The target was a DUF3791 domain-containing protein from Bacteroidales, or possibly one domain of it: MDISRNYHLEDKVEYIIALVNEFAKTYGLSDAQAWRYMKRYDGVRLLDEQYGFMHTQSFSDMVADMALFMNRKGGKL

The starting antibody Fv, with each chain numbered sequentially: VH: EVQLVQSGAEVKKPGSSVKVSCKASGYTNKSSFSHWVRQAPGQGLEWIGEIFHNFQFTKYNQKFKDRATLTVDKSTSTAYMELSSLRSEDTAVYYCARYGLIGPLELTYVWGQGTLVTVSS VL: DIQMTQSPSSVSASVGDRVTITCKASQSVDLGLAWYQQKPGKSPKLLIYKGSPHHSGVPSRFSDSGSGTDFTLTISSLQPEDFATYFCQQYSSDQYTFGGGTKVEIK

The predicted pose of the binder on its target:
Amino acid sequence: MDISRNYHLEDKVEYIIALVNEFAKTYGLSDAQAWRYMKRYDGVRLLDEQYGFMHTQSFSDMVADMALFMNRKGGKL
Amino acid sequence: EVQLVQSGAEVKKPGSSVKVSCKASGYTNKSSFSHWVRQAPGQGLEWIGEIFHNFQFTKYNQKFKDRATLTVDKSTSTAYMELSSLRSEDTAVYYCARYGLIGPLELTYVWGQGTLVTVSS
Amino acid sequence: DIQMTQSPSSVSASVGDRVTITCKASQSVDLGLAWYQQKPGKSPKLLIYKGSPHHSGVPSRFSDSGSGTDFTLTISSLQPEDFATYFCQQYSSDQYTFGGGTKVEIK
């Protein structure tokens, strides 16, 4: 197994946990509620596909972008 | 409040390109995306594409994929739509619209005034 | 692409009338549908974005119903400022499409 893949995976997981927490704080949700919302409205897929861009940006900006994206997918916060 | 101001009307020859600008003013938002839509004289609305301003995420109507380019200049809050290889059937009013968050729960959706592009020889 | 078929193409109505506009998708769009109003010489205006709670500035007389393939916009009591063309749009697929429009005219 490639060591660089281990670090990338670990960094990605840490980022996802942090972003879920920041989203939850912003919208007054528990982490579990935020995660379920993100799963339901395609937010987890966005995180997976766009990590390379997203992790270079502020959490505030990415929480806002995620909220807007999921709203476009039918999410109602 | 938010206003979108588009560039002025253009007259173009077949085969040329046009670049329409769409500048937001009075606007502070955390996130937004821009839609581009056109309307030929007496016709309905046709979606061209959309661009998320912060994401590296652009969608195009497949009809325009090879001819349309959407860009954003975040420093000036201006979205651009460029359409190349113009034909007479591209004669239309081109609209930009912006959907965005002002605050965590405050959404806006506004349209520009439209830009008439006339393609004729 | 998902084709959106609006009917009727036009309707003549009086102030106070109930007006119903339908929009049919060629395949399910679930709740990914929006309604727009456009007055002559003006830009479209968003009325209803079914996937969003954001409907600010839209009078309560405008409502919609339906899901999947069949959708209805209703104006419960038509006002003078409601004479316009109305469009539906699906945004469920990667290829957003508009209906052909319904012109609401003064009788």

All structures and binding changes described here were computed predictions, with nothing measured at the bench.

The first design made the edit light-chain Tyr96Leu in CDR-L3, where the tyrosine had rested against target Arg72. Predicted binding was much stronger, and this became the current lead. The leucine only grazed Arg72, but its surroundings shifted. Light-chain Tyr91 exchanged packing against Arg72 for a backbone hydrogen bond to it, and heavy-chain Leu107 reached target Leu77. Heavy-chain His35 lost its hydrogen bond to Arg72, while heavy-chain Lys59 no longer sat near the like charge of target Lys73. The smaller side chain may have let the surfaces settle together more comfortably.

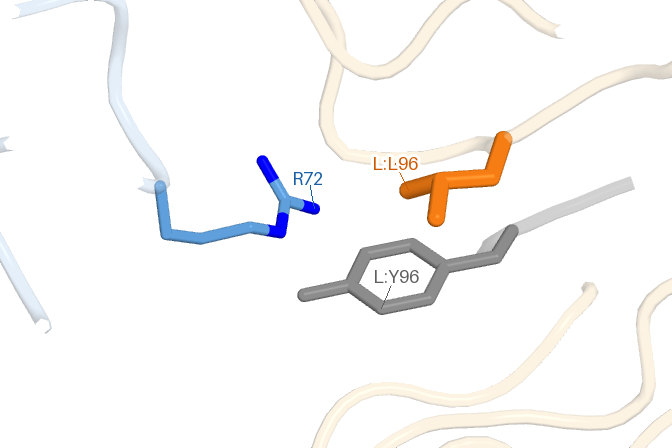
Light-chain Tyr96Leu beside target Arg72, with the old side chain in gray, the new one in orange and the target in blue. Each close-up shows one of several predicted models, with close polar atoms joined by dashes; the text follows the consensus of the predictions, so the two can differ.

Next, heavy-chain Phe55Arg replaced a CDR-H2 ring that lay against target Leu46, Phe53, Met54 and Asp65. The calculation strongly disfavored it, and the current lead stayed. Arginine hydrogen-bonded to target Gln50 but kept only Phe53 of the old partners, and heavy-chain Lys59 again approached target Lys73. A flexible, charged side chain was probably a poor substitute for a ring on this largely hydrophobic patch.

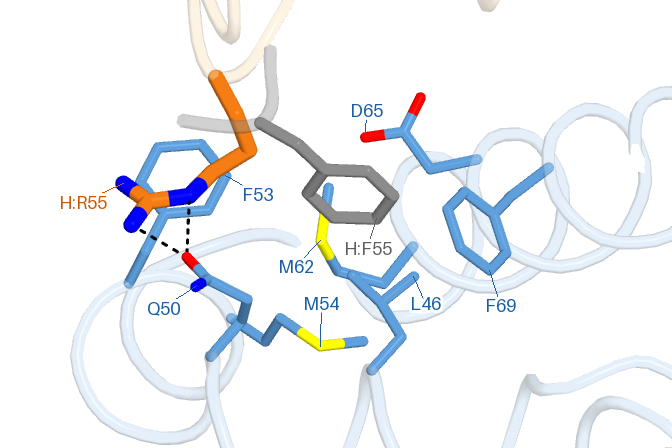
Heavy-chain Phe55Arg among target residues including Leu46, Gln50, Phe53, Met54 and Asp65.

One position along, heavy-chain Gln56Thr changed a residue with no lasting contact with the target. Computed binding went down, so the edit was dropped. Threonine gained a hydrogen bond to target Gln50, which left the decline unexplained. In general, a new hydrogen bond need not be a net gain, because both partners must give up bonds to water.

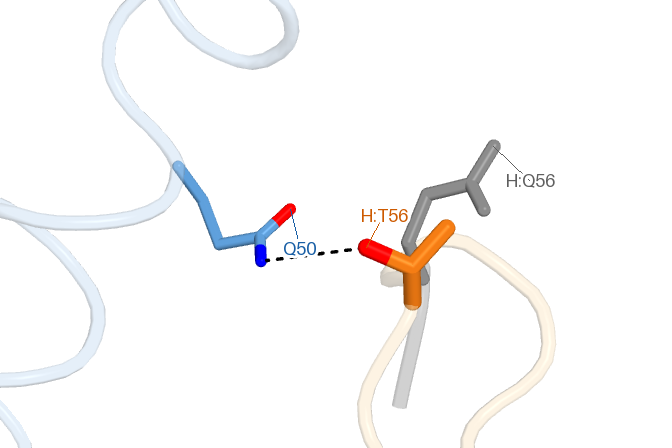
Heavy-chain Gln56Thr shown with target Gln50.

In CDR-H3, heavy-chain Leu105Trp enlarged a side chain that touched target Tyr27 and Leu77. The edit was predicted to be tolerated, with no clear gain, and was not carried forward. Tryptophan met the same partners, suggesting that leucine already supplied the hydrophobic contact this spot could use.

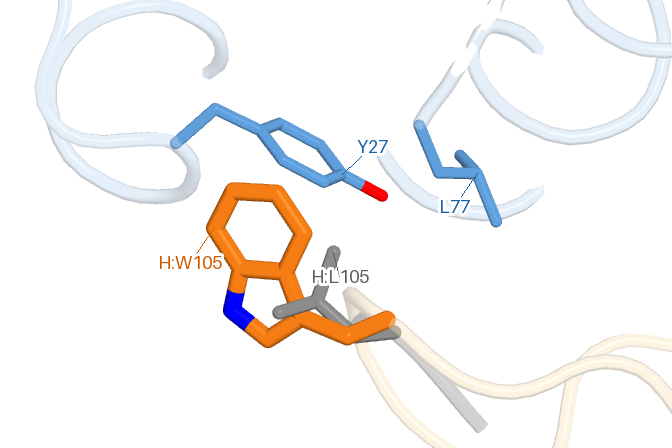
Heavy-chain Leu105Trp alongside target Tyr27 and Leu77.

Heavy-chain Phe52Ile removed a CDR-H2 ring that sat against target Leu68 and Phe69. Predicted binding was much weaker than for the current lead, and phenylalanine stayed. Isoleucine reached Phe69 but not Leu68. Among other shifts, heavy-chain Phe57 moved from target Phe69 to Gln50, and heavy-chain Lys30 lost its hydrogen bond to target Ser60. Hydrophobicity alone seemed insufficient here, perhaps because a short, branched side chain could not span the helix surface as the ring had.

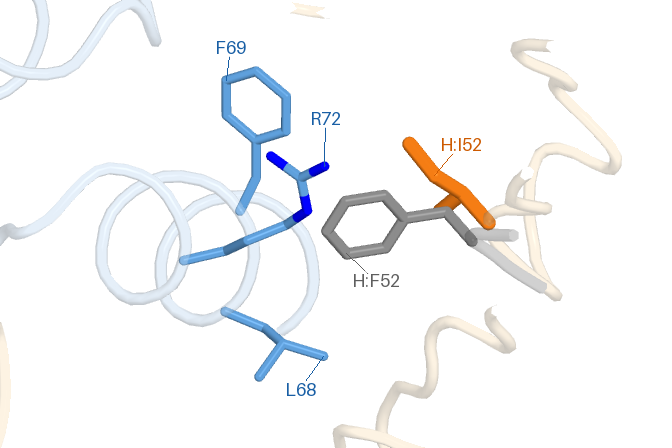
Heavy-chain Phe52Ile with target Leu68, Phe69 and Arg72.

The next design carried light-chain Pro53Thr in CDR-L2, where proline had only brushed target Leu77. This was predicted to impair binding and was set aside. Threonine found no stable partner, and the backbone of light-chain Gly51 lost its hydrogen bond to target Asn71. Heavy-chain Pro104 and Leu107 also parted from target Thr26 and Leu77, respectively. Since proline restricts the backbone, its contribution may have been to hold the loop in shape.

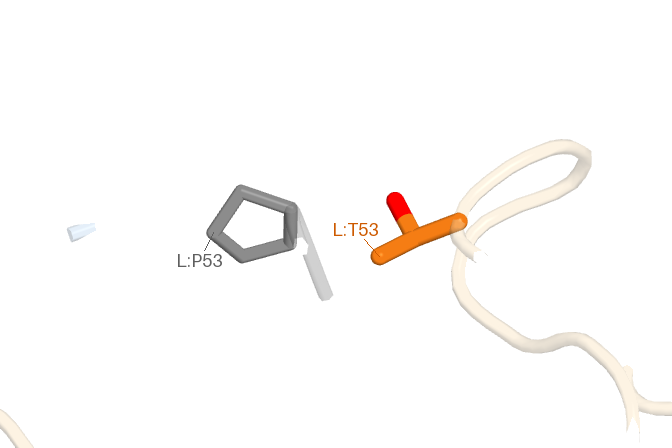
Light-chain Pro53Thr, with the old binder laid onto the new pose and no target residue near enough to draw.

Heavy-chain Ser31Trp altered a CDR-H1 serine that nestled against target Ala64, Asp65 and Leu68 and hydrogen-bonded to Asp65. Computed binding fell sharply, leaving the current lead in place. The variant could not be placed on the target with confidence, so its contacts were unknown. A plausible reading is that tryptophan was too bulky for this close approach to the helix, and it also lacked serine's hydroxyl.

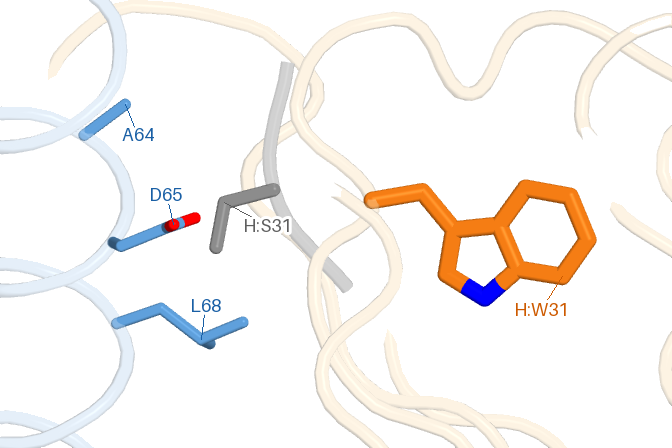
Heavy-chain Ser31Trp near target Ala64, Asp65 and Leu68.

Heavy-chain Phe55Tyr added a hydroxyl to the ring that contacted target Leu46, Phe53, Met54 and Asp65. The calculation favored this design, which became the current lead with light-chain Leu96 retained. Tyrosine lay against target Gln50, Phe53 and Asp65 and formed a hydrogen bond to Asp65. Elsewhere, heavy-chain Leu101 gained contact with target Ala67, while heavy-chain Phe52 lost target Leu68. Unlike arginine, tyrosine added a polar group while preserving the aromatic ring, which probably suited a hydrophobic patch bordered by an acid.

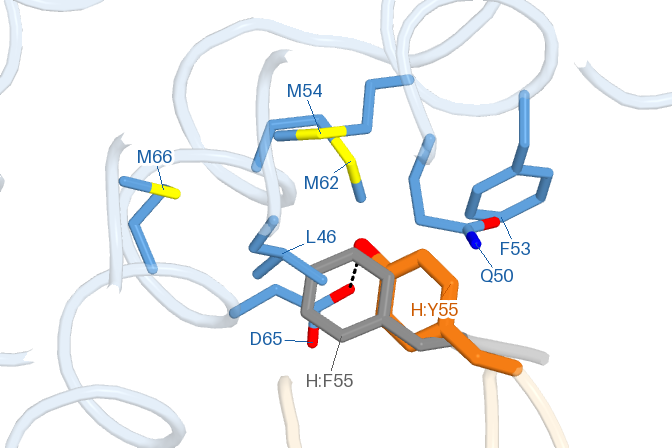
Heavy-chain Phe55Tyr among target residues including Leu46, Gln50, Phe53, Met54 and Asp65.

Heavy-chain Phe33Arg put a positive charge in CDR-H1, in place of a ring that touched target Leu68, Phe69 and Arg72. It was predicted to be highly damaging and was discarded. No reliable bound arrangement emerged. Arginine would presumably have covered the hydrophobic residues poorly while bringing a like charge close to target Arg72.

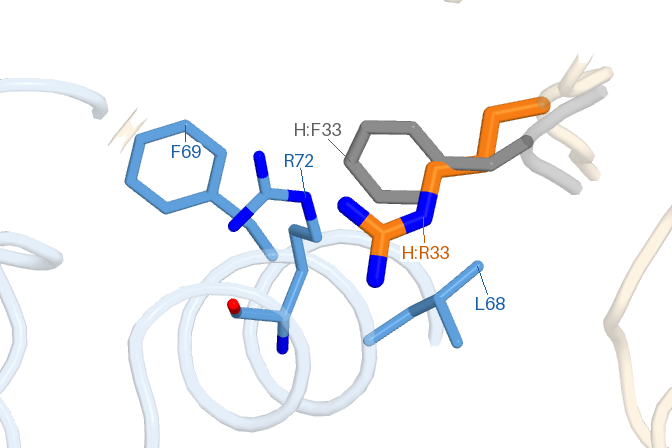
Heavy-chain Phe33Arg, laid onto the earlier design's pose, with target Leu68, Phe69 and Arg72.

At the same position, heavy-chain Phe33Val offered target Leu68, Phe69 and Arg72 a small hydrophobic side chain instead of the ring. Predicted binding was again far weaker, and phenylalanine was kept. Valine made no consistent contact. Neighbors rearranged, with heavy-chain Phe52 moving onto target Arg72 and heavy-chain Ser31 losing target Leu68. Taken with the arginine result, this suggested that the position needed both reach and a broad nonpolar face.

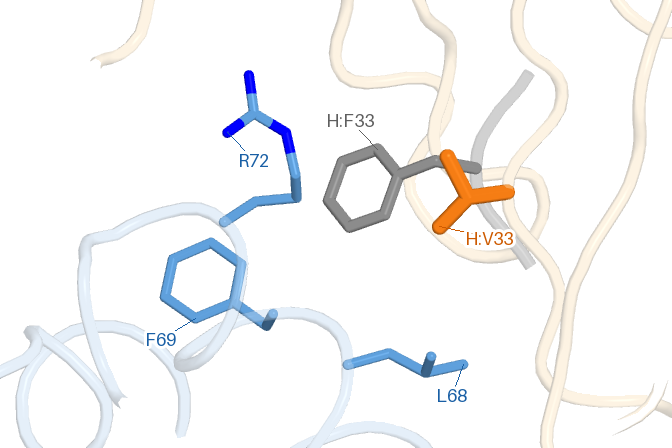
Heavy-chain Phe33Val beside target Leu68, Phe69 and Arg72.

Heavy-chain Pro104Gly changed a CDR-H3 residue whose ring leaned on target Thr26 and Tyr27 and whose backbone hydrogen-bonded to Tyr27. The design was heavily disfavored by the calculation and went no further. Glycine preserved the hydrogen bond but lost the packing, and heavy-chain Ser31 drew away from target Ala64 and Leu68. Proline probably provided both a contact surface and loop stiffness, neither of which glycine could supply.

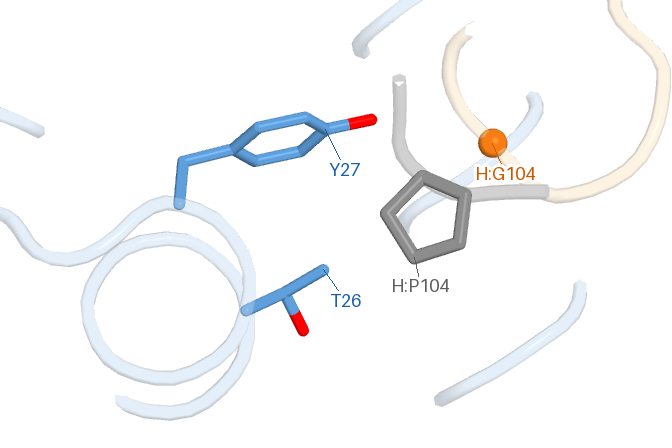
Heavy-chain Pro104Gly shown with target Thr26 and Tyr27.

In CDR-H2, heavy-chain Glu50Ser replaced the acid that formed a salt bridge with target Arg72. Computed binding went down steeply, so glutamate remained. The prediction gave no trustworthy placement for this variant. Serine is short and neutral, and it likely left Arg72 without a countercharge in the middle of the interface.

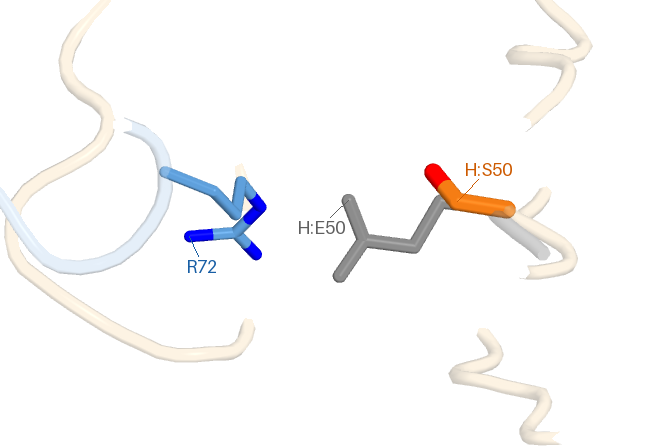
Heavy-chain Glu50Ser, laid onto the earlier design's pose, with target Arg72.

Heavy-chain Tyr55Asn exchanged the tyrosine that contacted target Gln50, Phe53 and Asp65 for a small amide. This was predicted to impair binding severely, and the current lead kept its tyrosine. The modelled complex was too uncertain to read contacts from. Asparagine can form hydrogen bonds, as arginine can, yet both fared far worse than the aromatic residues they replaced. The ring therefore appeared to be the main requirement, with tyrosine's hydroxyl a useful addition.

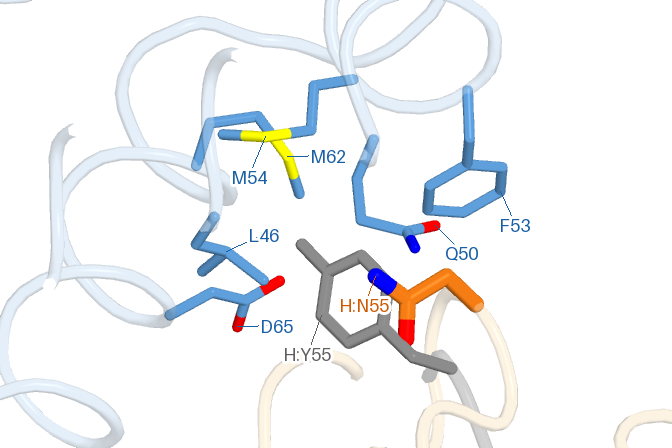
Heavy-chain Tyr55Asn among target residues including Gln50, Phe53 and Asp65.

Light-chain Gly51Leu added a side chain in CDR-L2, where the glycine backbone had hydrogen-bonded to target Asn71 and to the backbone of target Leu77. Predicted binding was about the same, and the edit was not adopted. Leucine rested against target Gly74 and Lys76, while those hydrogen bonds disappeared. The new packing may have roughly offset what was lost.

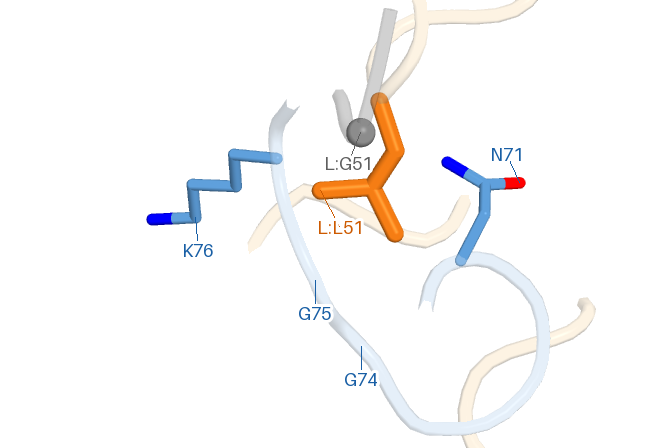
Light-chain Gly51Leu with target Asn71, Gly74, Gly75 and Lys76.

Heavy-chain Asn54Arg lengthened a CDR-H2 residue that touched target Phe53 and hydrogen-bonded to target Asp65. Computed binding went up, making this design the current lead. Arginine kept both partners, extended to target Asp61 and Met62, and formed salt bridges with Asp61 and Asp65. These acids lay about one helical turn apart, and a long, positive side chain was probably well suited to bridging them. Arginine had been disfavored at neighboring heavy-chain position 55, but there it had displaced a ring and formed no salt bridge.

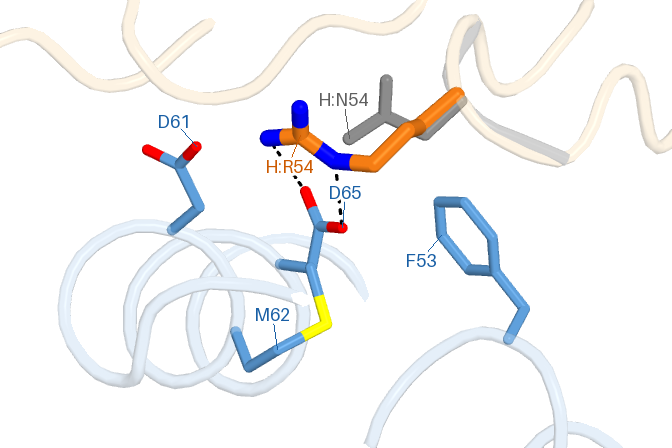
Heavy-chain Asn54Arg alongside target Phe53, Asp61, Met62 and Asp65.

In the framework, light-chain Tyr49Asn shortened a residue that lay against target Asn71 and hydrogen-bonded to it. The calculation neither favored nor disfavored the edit, and the current lead was unchanged. Asparagine had no persistent contact with the target, which implied that the tyrosine's interaction with Asn71 had contributed little overall.

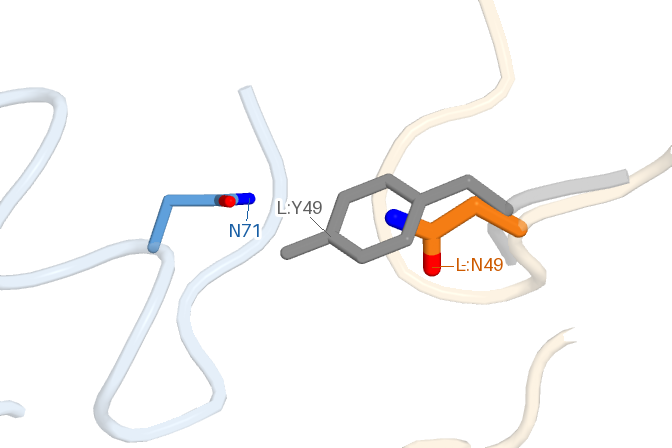
Light-chain Tyr49Asn near target Asn71.

Heavy-chain Leu107Pro altered a CDR-H3 residue that only skimmed target Leu68 and Asn71. Computed binding held roughly level, and leucine was retained. Proline did not engage the target. Heavy-chain Lys30 lost a salt bridge to target Asp61 but met Ala64, while target Asn71 lost its hydrogen bond to light-chain Tyr49 and gained packing from heavy-chain Tyr99. These exchanges may have cancelled out.

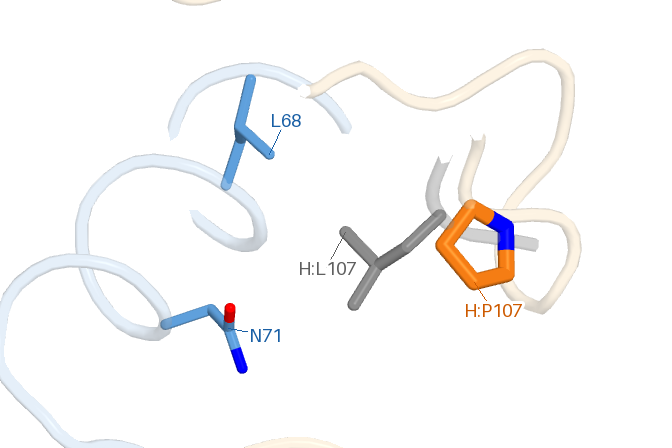
Heavy-chain Leu107Pro shown with target Leu68 and Asn71.

The best design overall combined light-chain Tyr96Leu with heavy-chain Phe55Tyr and Asn54Arg, and its predicted binding was much stronger than that of the starting antibody. Its sequence was: VH: EVQLVQSGAEVKKPGSSVKVSCKASGYTNKSSFSHWVRQAPGQGLEWIGEIFHRYQFTKYNQKFKDRATLTVDKSTSTAYMELSSLRSEDTAVYYCARYGLIGPLELTYVWGQGTLVTVSS VL: DIQMTQSPSSVSASVGDRVTITCKASQSVDLGLAWYQQKPGKSPKLLIYKGSPHHSGVPSRFSDSGSGTDFTLTISSLQPEDFATYFCQQYSSDQLTFGGGTKVEIK

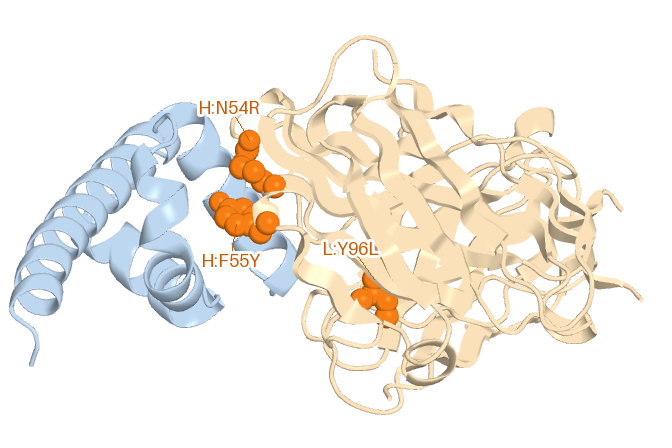
The whole final complex, with the target in pale blue, the binder in pale orange and the side chains that differ from the start as orange spheres.

The predictions favored a binder whose heavy chain covered the target helix from Ser60 to Lys73, matching its charges and shielding its hydrophobic face. That meant an acid at heavy-chain position 50 for target Arg72, and a long, basic side chain at heavy-chain position 54 for target Asp61 and Asp65. Aromatic rings were preferred at heavy-chain positions 33 and 52, around target Leu68, Phe69 and Arg72. A ring was also preferred at heavy-chain position 55, where tyrosine could both lie against target Phe53 and hydrogen-bond to Asp65.

Around this core, the calculation favored a small polar residue at heavy-chain position 31, proline at heavy-chain position 104 against target Thr26 and Tyr27, proline at light-chain position 53, and leucine over tyrosine at light-chain position 96. Heavy-chain positions 105 and 107 and light-chain positions 49 and 51 each tolerated the one substitution tried, without predicted gain. The predictions argued against replacing the key heavy-chain rings with smaller or charged residues, crowding heavy-chain Ser31, removing either proline, placing threonine at heavy-chain position 56, or leaving target Arg72 without its acidic partner.